Designing a minibinder against a GIY-YIG domain-containing protein

The starting design is a helical minibinder of 94 residues, set against a GIY-YIG domain-containing protein from Candidatus Woesearchaeota. All structures and binding effects here are computed estimates, and none has been tested by experiment.

Target sequence: MSDSSEPSTTARGNASTSAAAGRRAYVLVSYSLSGLPNLTKIQVSRRVNGYRSKKYVKGLVGGVREYTYPGLKDEPDVIHVAESALLLPKNDLATGFMEFLRRKLVTYTSREVWLQ

Starting binder sequence: NLEELLTKEGILELMLKLFKFKESHMDKLEKAQGDPEKLEELVKDAKEDFSDKKSFLEEILELIKKTKPVFLDKDDEDDLKFIYDDFEDFEKQN

Predicted structure:
Amino acid sequence: MSDSSEPSTTARGNASTSAAAGRRAYVLVSYSLSGLPNLTKIQVSRRVNGYRSKKYVKGLVGGVREYTYPGLKDEPDVIHVAESALLLPKNDLATGFMEFLRRKLVTYTSREVWLQ
Amino acid sequence: NLEELLTKEGILELMLKLFKFKESHMDKLEKAQGDPEKLEELVKDAKEDFSDKKSFLEEILELIKKTKPVFLDKDDEDDLKFIYDDFEDFEKQN
Repeated sequence: MSDSSEPSTTARGNASTSAAAGRRAYVLVSYSLSGLPNLTKIQVSRRVNGYRSKKYVKGLVGGVREYTYPGLKDEPDVIHVAESALLLPKNDLATGFMEFLRRKLVTYTSREVWLQ
Repeated sequence: NLEELLTKEGILELMLKLFKFKESHMDKLEKAQGDPEKLEELVKDAKEDFSDKKSFLEEILELIKKTKPVFLDKDDEDDLKFIYDDFEDFEKQN
């Protein structure tokens, strides 16, 4: 028995034999910040790229420390394909990002894309 | 006048000014690392200024809660609360 090297099941062709079954759906979202207020541009940039924030921490190792807050581009299944374009898995990440863009009145387009 | 600030443009401008205000204080504190006497002075100055800005933000946040202006979305309100919490944390720590 081997083991587990082949999960039977396995390496079972079901999952590996169908191009449609082997492909995952993504959403390519492209947007434009032209004409929007500066704070809106900052909010979108923070959501996509993350940001750094300095905070004073009193104590034995006190001082100013810089904290990094990751953005959507840092999610494992997200690809930052251009400055204003993301390829997001077709799940809550894509839905949430498009809802965010709509709330901010950001002009965007979306297209479903299938990748292996 | 608080009501004059309660516009999309006014709130956005306020948030930008508060961000720059915080950055200025953090930069001063960062540069004073290694000088305990100067650091203590700068922390006292920052605490006083942050307390003033926190009190002002309390009034703005209360007015937003009461009037629920349609031009502010949840992300804008969350950003204001984040700034308020940031000032409060500094005040409590020092």

The binder's helix 2 lays L12 and M15 against target L39, then runs past the target's K54–Y56 strand, where binder D27 and E30 form salt bridges with K54. Binder M26, L29, V43, F90 and N94 gather around target Y56. In and just before helix 4, binder D73, D75, D76 and D79 face target Q43, R103 and K104, while binder Q93 hydrogen-bonds to the target backbone at Y56 and K58.

Every edit is to the binder. Each candidate is built from and compared with the reference, the best design so far.

1. What does L29→F/Q33→E do to the starting design? Result: It is predicted to improve binding and becomes the reference. In helix 2, F29 keeps the leucine's contact with target Y56, and an aromatic ring may suit that tyrosine better. Loop residue 33 leaves target G63 and only grazes target V61, though its new charge could complement this basic surface. Neither edit can be credited alone.

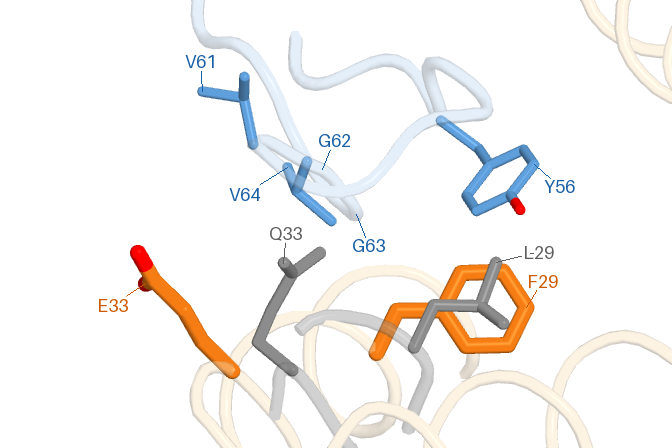
L29→F/Q33→E near target Y56, V61 and G63, with old side chains gray, new ones orange and target residues blue. The close-ups each come from a single predicted structure, whose polar contacts are dashed; the text follows the consensus of the predictions, so the two can differ.

2. How does K74→E/F82→H/D86→N, all in helix 4, fare? Result: It is predicted to be strongly deleterious, and no reliable binding arrangement emerges. Binder K74 sits against like-charged target R103, so glutamate looks sensible on paper. But neutral N86 cannot keep the aspartate's salt bridge to target K55, a possible cost. Binder F82 only skims target Y51 and S53 in the reference.

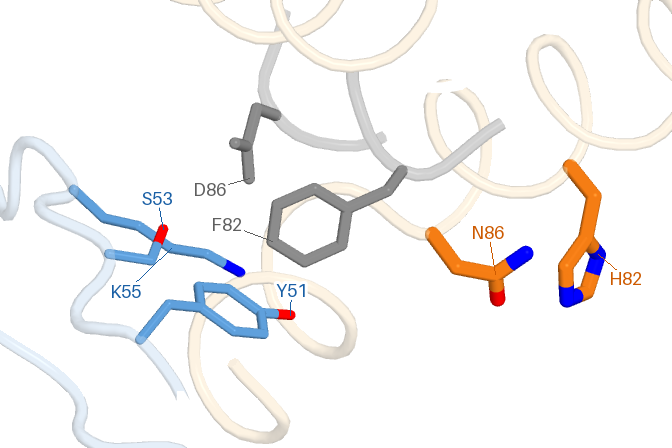
F82→H/D86→N overlaid on the reference pose, near target Y51, S53 and K55.

3. What follows from L12→E/M26→I/D75→E? Result: The predicted effect is about neutral, so the reference stands. Binder E12 still rests against target P37 and L39, while I26 trades target Y56 for V64. Binder E75 keeps target F100 and the salt bridge to R103 but leaves K104. Binder D79 gains a salt bridge to target R46 as binder D27 loses its own to target K54, so gains and losses may cancel.

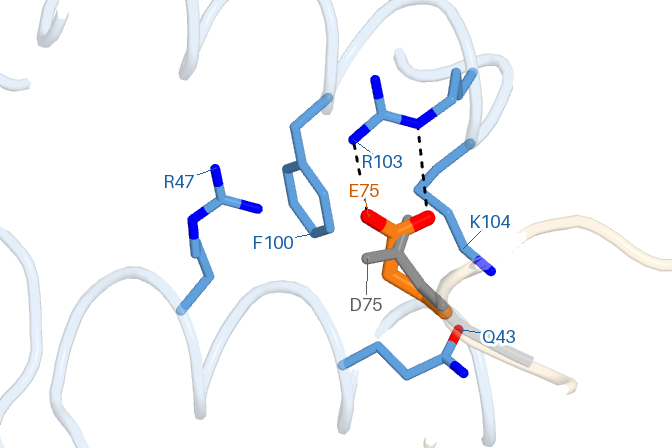
D75→E near target F100, R103 and K104.

4. What is the effect of M26→I/E88→D? Result: Binding is predicted to be severely impaired, and the complex cannot be modeled with confidence. Binder M26 lies along target K54–Y56, whereas E88 in helix 4 has no lasting target contact. Since candidate 3 tolerates I26, the shorter D88 may be unsettling the helix, but the contacts offer no explanation.

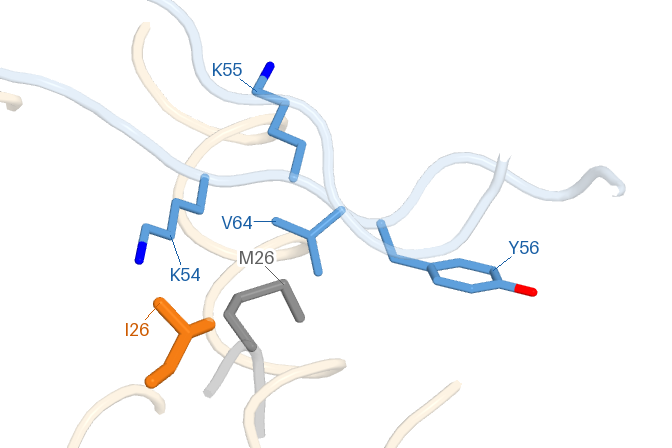
M26→I overlaid on the reference pose, beside target K54, K55, Y56 and V64.

5. Does F29→L/E33→I help or hurt? Result: It is predicted to be highly deleterious, leaving the binder's placement uncertain. The edits remove the aromatic ring beside target Y56 and the loop's acid near target V61. This candidate differs from the start only by isoleucine at 33, which suggests that a branched hydrophobic residue suits that loop poorly.

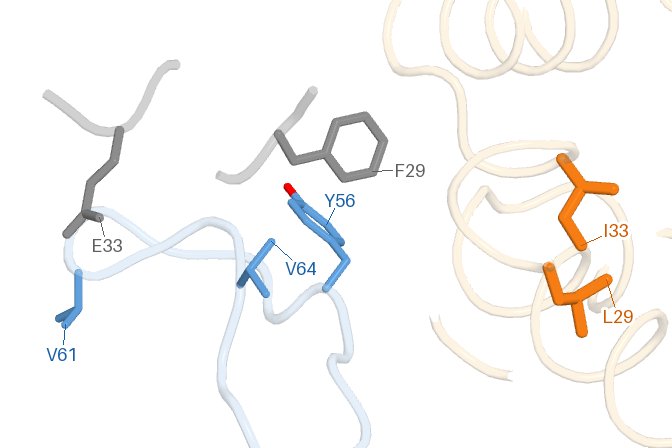
F29→L/E33→I overlaid on the reference pose, near target Y56, V61 and V64.

6. How does D75→T/N94→Y compare? Result: A large loss of binding is predicted, with no dependable model of the complex. Threonine cannot reproduce binder D75's salt bridge to target R103, and tyrosine adds bulk to the binder's last residue, which lightly touches target Y56 and K58. Either could be responsible.

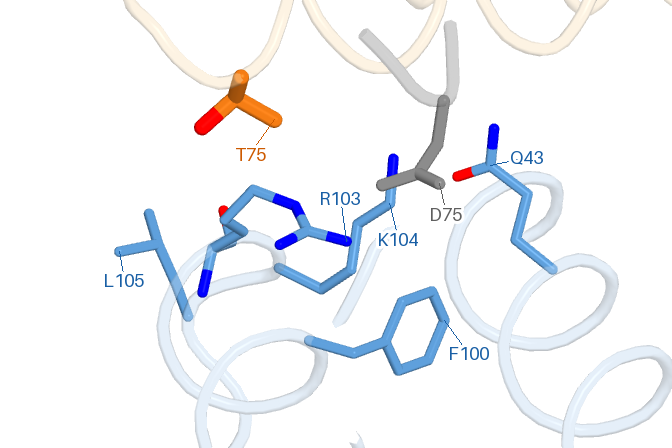
D75→T overlaid on the reference pose, near target F100, R103 and K104.

7. What happens with L12→H/N94→R? Result: It is predicted to be roughly neutral and is not kept. Binder H12 retains target L39 but loses P37. Binder R94 gains a backbone hydrogen bond to target K58 while binder Q93 loses one, apparently an even exchange. Both edited positions seem to allow some variation.

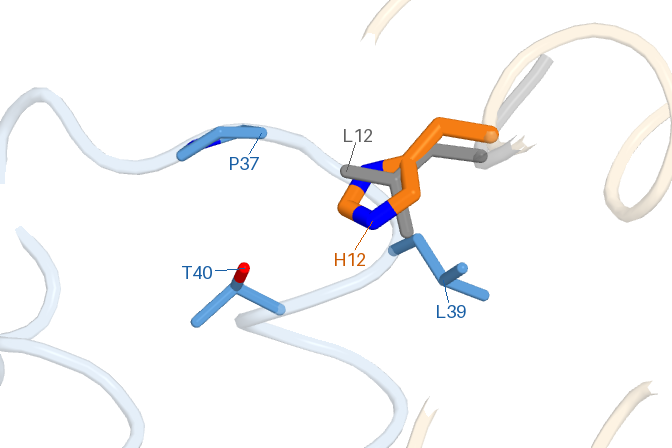
L12→H beside target P37, L39 and T40.

8. What does K22→Y/M26→I/P69→A bring? Result: It is predicted to be beneficial, and all three edits enter the reference. In helix 2, Y22 gives up the lysine's hydrogen bonds to target S53 and K54 and lightly touches that strand. Binder I26 covers target K54–Y56 and also reaches V64, while loop residue 69 stays out of contact. Binder D79 gains the salt bridge to target R46, and binder D27 loses that to target K54. Broader nonpolar contact and less positive charge near target lysines may help, but I26's mixed history suggests that context matters.

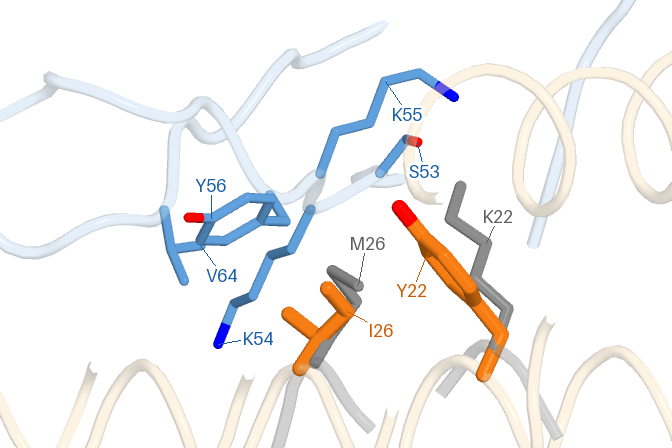
K22→Y/M26→I along target S53–Y56 and V64.

9. What comes of E30→S/E33→D? Result: It is predicted to impair binding and is set aside. At the end of helix 2, S30 loses the glutamate's salt bridge to target K54 and only brushes K54 and V64. Binder E33 touches target G62 in the reference, but D33 makes no stable contact. Both replacements are shorter, so reach probably matters here, along with charge at 30.

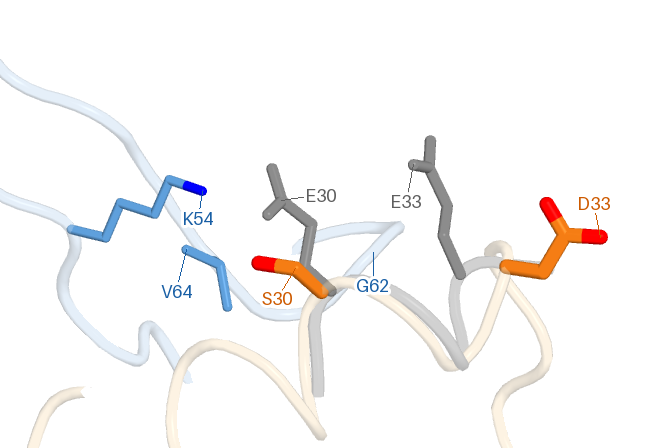
E30→S/E33→D near target K54, G62 and V64.

10. How does M15→I/K28→E/Q93→N perform? Result: It is predicted to be strongly deleterious, and the binder finds no convincing position. Binder M15 normally rests on target L39, and K28 has no regular target partner. Binder Q93 hydrogen-bonds to the backbone of target Y56 and K58, which a shorter asparagine may fail to reach. Branching at 15 could also contribute.

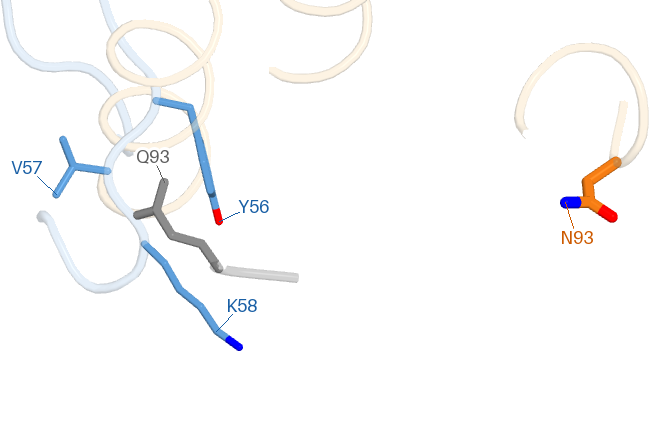
Q93→N overlaid on the reference pose, beside target Y56, V57 and K58.

11. What does L12→E/D75→E/Q93→N do? Result: Predicted binding is greatly impaired, and the binder shifts on the target. Binder E12 keeps target L39 but loses P37, and E75 pairs with target R47 instead of R103. Binder N93 loses hold of the target, and I26 leaves target Y56. Because E12 and E75 are tolerated in candidate 3, albeit on an earlier reference, N93 is the likeliest cause.

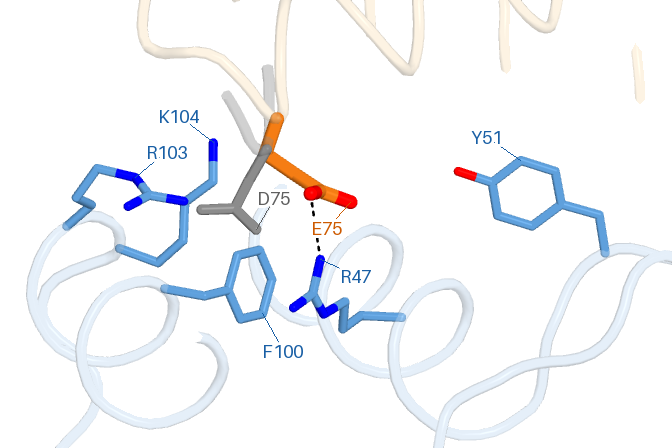
D75→E near target R47, F100 and R103, with the old binder overlaid on the new pose.

12. Is K74→R/D79→S a gain or a loss? Result: It is predicted to impair binding heavily, with no trustworthy arrangement found. Binder R74 preserves the positive charge beside target R103. Serine removes the carboxylate with which binder D79 hydrogen-bonds to target Q43 and pairs with R46. That loss is a plausible cause, although the two edits are not separated.

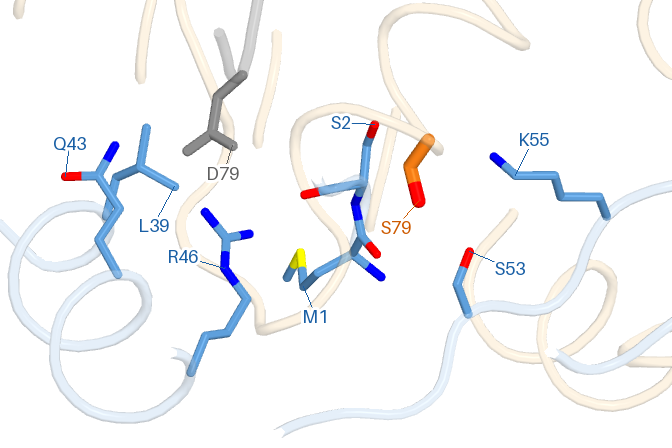
D79→S overlaid on the reference pose, near target Q43 and R46.

13. How does K74→F/D78→N turn out? Result: The pair is predicted to be very deleterious, and the modeled complex is unreliable. Phenylalanine at 74 removes the like charge next to target R103 but adds a rigid ring. Binder D78 in helix 4 has no persistent target contact, though its charge may help attract the basic target. The contacts do not settle which edit matters.

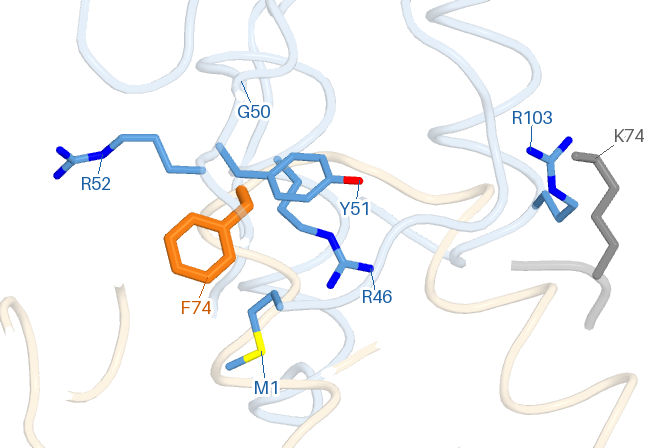
K74→F overlaid on the reference pose, with target R46, Y51 and R103.

14. What about K74→W/Q93→W? Result: Binding is predicted to suffer badly, and no well-defined complex forms in the model. One tryptophan replaces the lysine beside target R103, and the other removes the amide that engages the target backbone at Y56 and K58. As with asparagine at 93, disrupted hydrogen bonding is a reasonable suspect, and bulk may add to it.

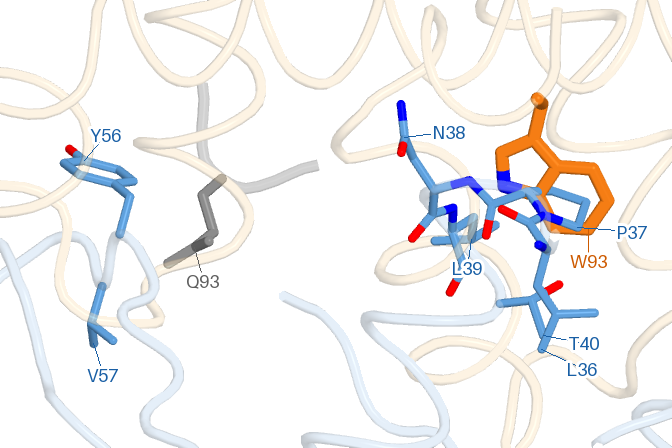
Q93→W overlaid on the reference pose, with target P37, L39, Y56 and V57.

15. What is the effect of F19→M/E48→K? Result: It is predicted to improve binding, and both edits join the reference. In helix 2, M19 contacts target L39 as the phenylalanine does, and its flexibility may give an easier fit. Position 48 in helix 3 has no sustained target contact with either residue. Binder F82 loses a contact with target K55, so the contacts do not account for the gain.

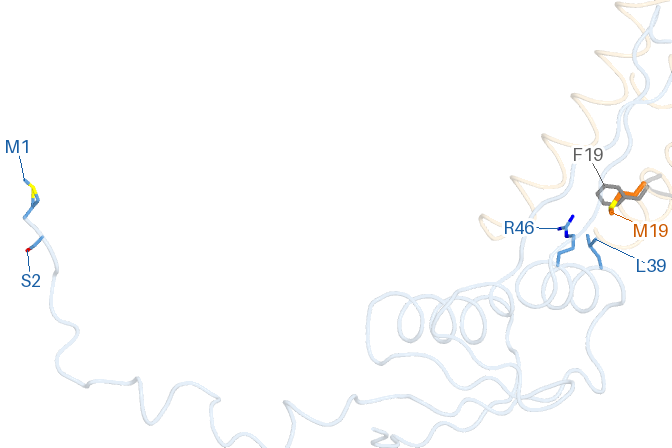
F19→M with target L39 and R46.

16. How does M15→F/D75→E fare? Result: It is predicted to be strongly deleterious. Binder F15 still meets target L39, and E75 keeps the aspartate's contacts with target F100, R103 and K104. However, binder M19 loses target L39, and binder Y22 and N94 lose hydrogen bonds they make to target Y56 in the reference. The ring at 15 may displace its neighbors, though E75 cannot be ruled out.

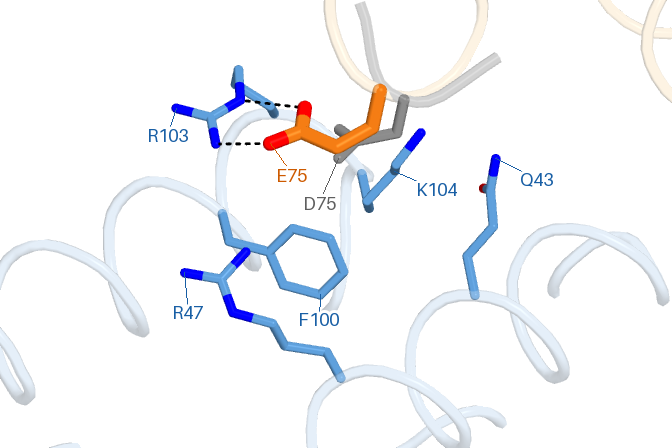
D75→E beside target F100, R103 and K104.

17. What follows from L39→T/D86→F? Result: It is predicted to impair binding sharply and is dropped. The binder's own residue 39, in helix 3, goes from skimming target G62 and G63 to touching target Y56, while binder Y22, V43 and N94 lose interactions with that tyrosine. Binder F86 forfeits the salt bridge to target K55 and only grazes S53 and K54. The lost charge pair and the rearrangement around target Y56 may both count.

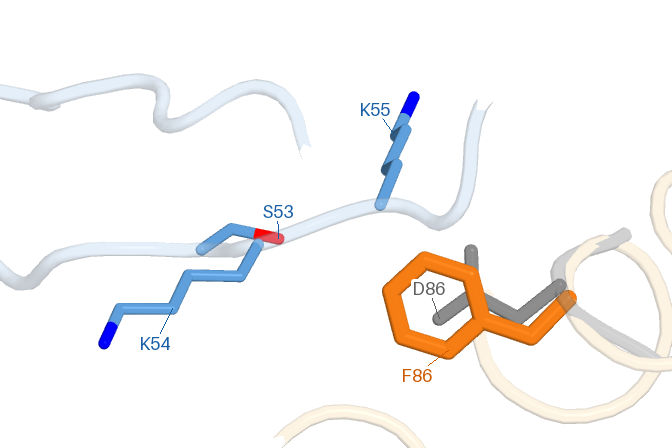
D86→F near target S53, K54 and K55.

The best design overall is candidate 15, which carries F19→M/K22→Y/M26→I/L29→F/Q33→E/E48→K/P69→A. Its interface is modeled with confidence, and it is predicted to bind far better than the start.

Final binder sequence: NLEELLTKEGILELMLKLMKFYESHIDKFEKAEGDPEKLEELVKDAKKDFSDKKSFLEEILELIKKTKAVFLDKDDEDDLKFIYDDFEDFEKQN

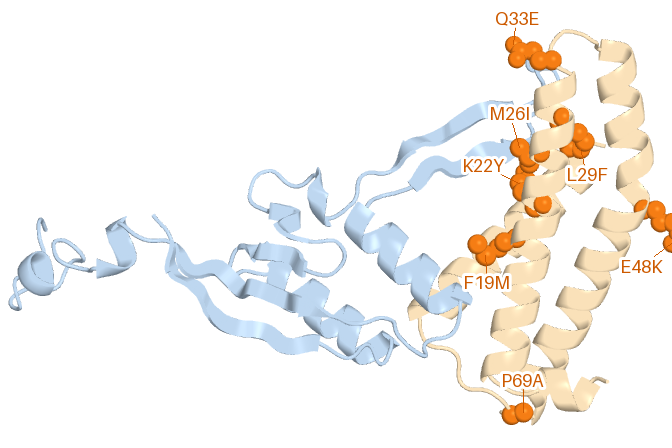
The final complex, with the target pale blue, the binder pale orange and side chains that differ from the start as orange spheres.

The predictions favor a binder that covers two nonpolar spots and offers acids to the basic residues around them, although grouped edits leave each position's share uncertain. Target Y56 and its strand take hydrophobic or aromatic side chains at binder 26, 29, 43 and 90, with hydrogen bonds from binder Y22, Q93 and N94. Target L39 is best served by flexible methionines at binder 15 and 19, while binder 12 is more permissive.

Among the charged contacts, the models favor binder E30 for target K54, D86 for target K55, D79 for target Q43 and R46, and D73, D75 and D76 for target R103 and K104. Glutamate is also the preferred residue at binder 33, beside target G62.

The predictions argue against neutralizing the acids at binder 30, 75, 79 or 86, replacing Q93, or putting a branched or aromatic side chain at 15. They also caution against changing binder K74 merely because it sits near a like charge: every candidate that alters it fares far worse, though always alongside other edits.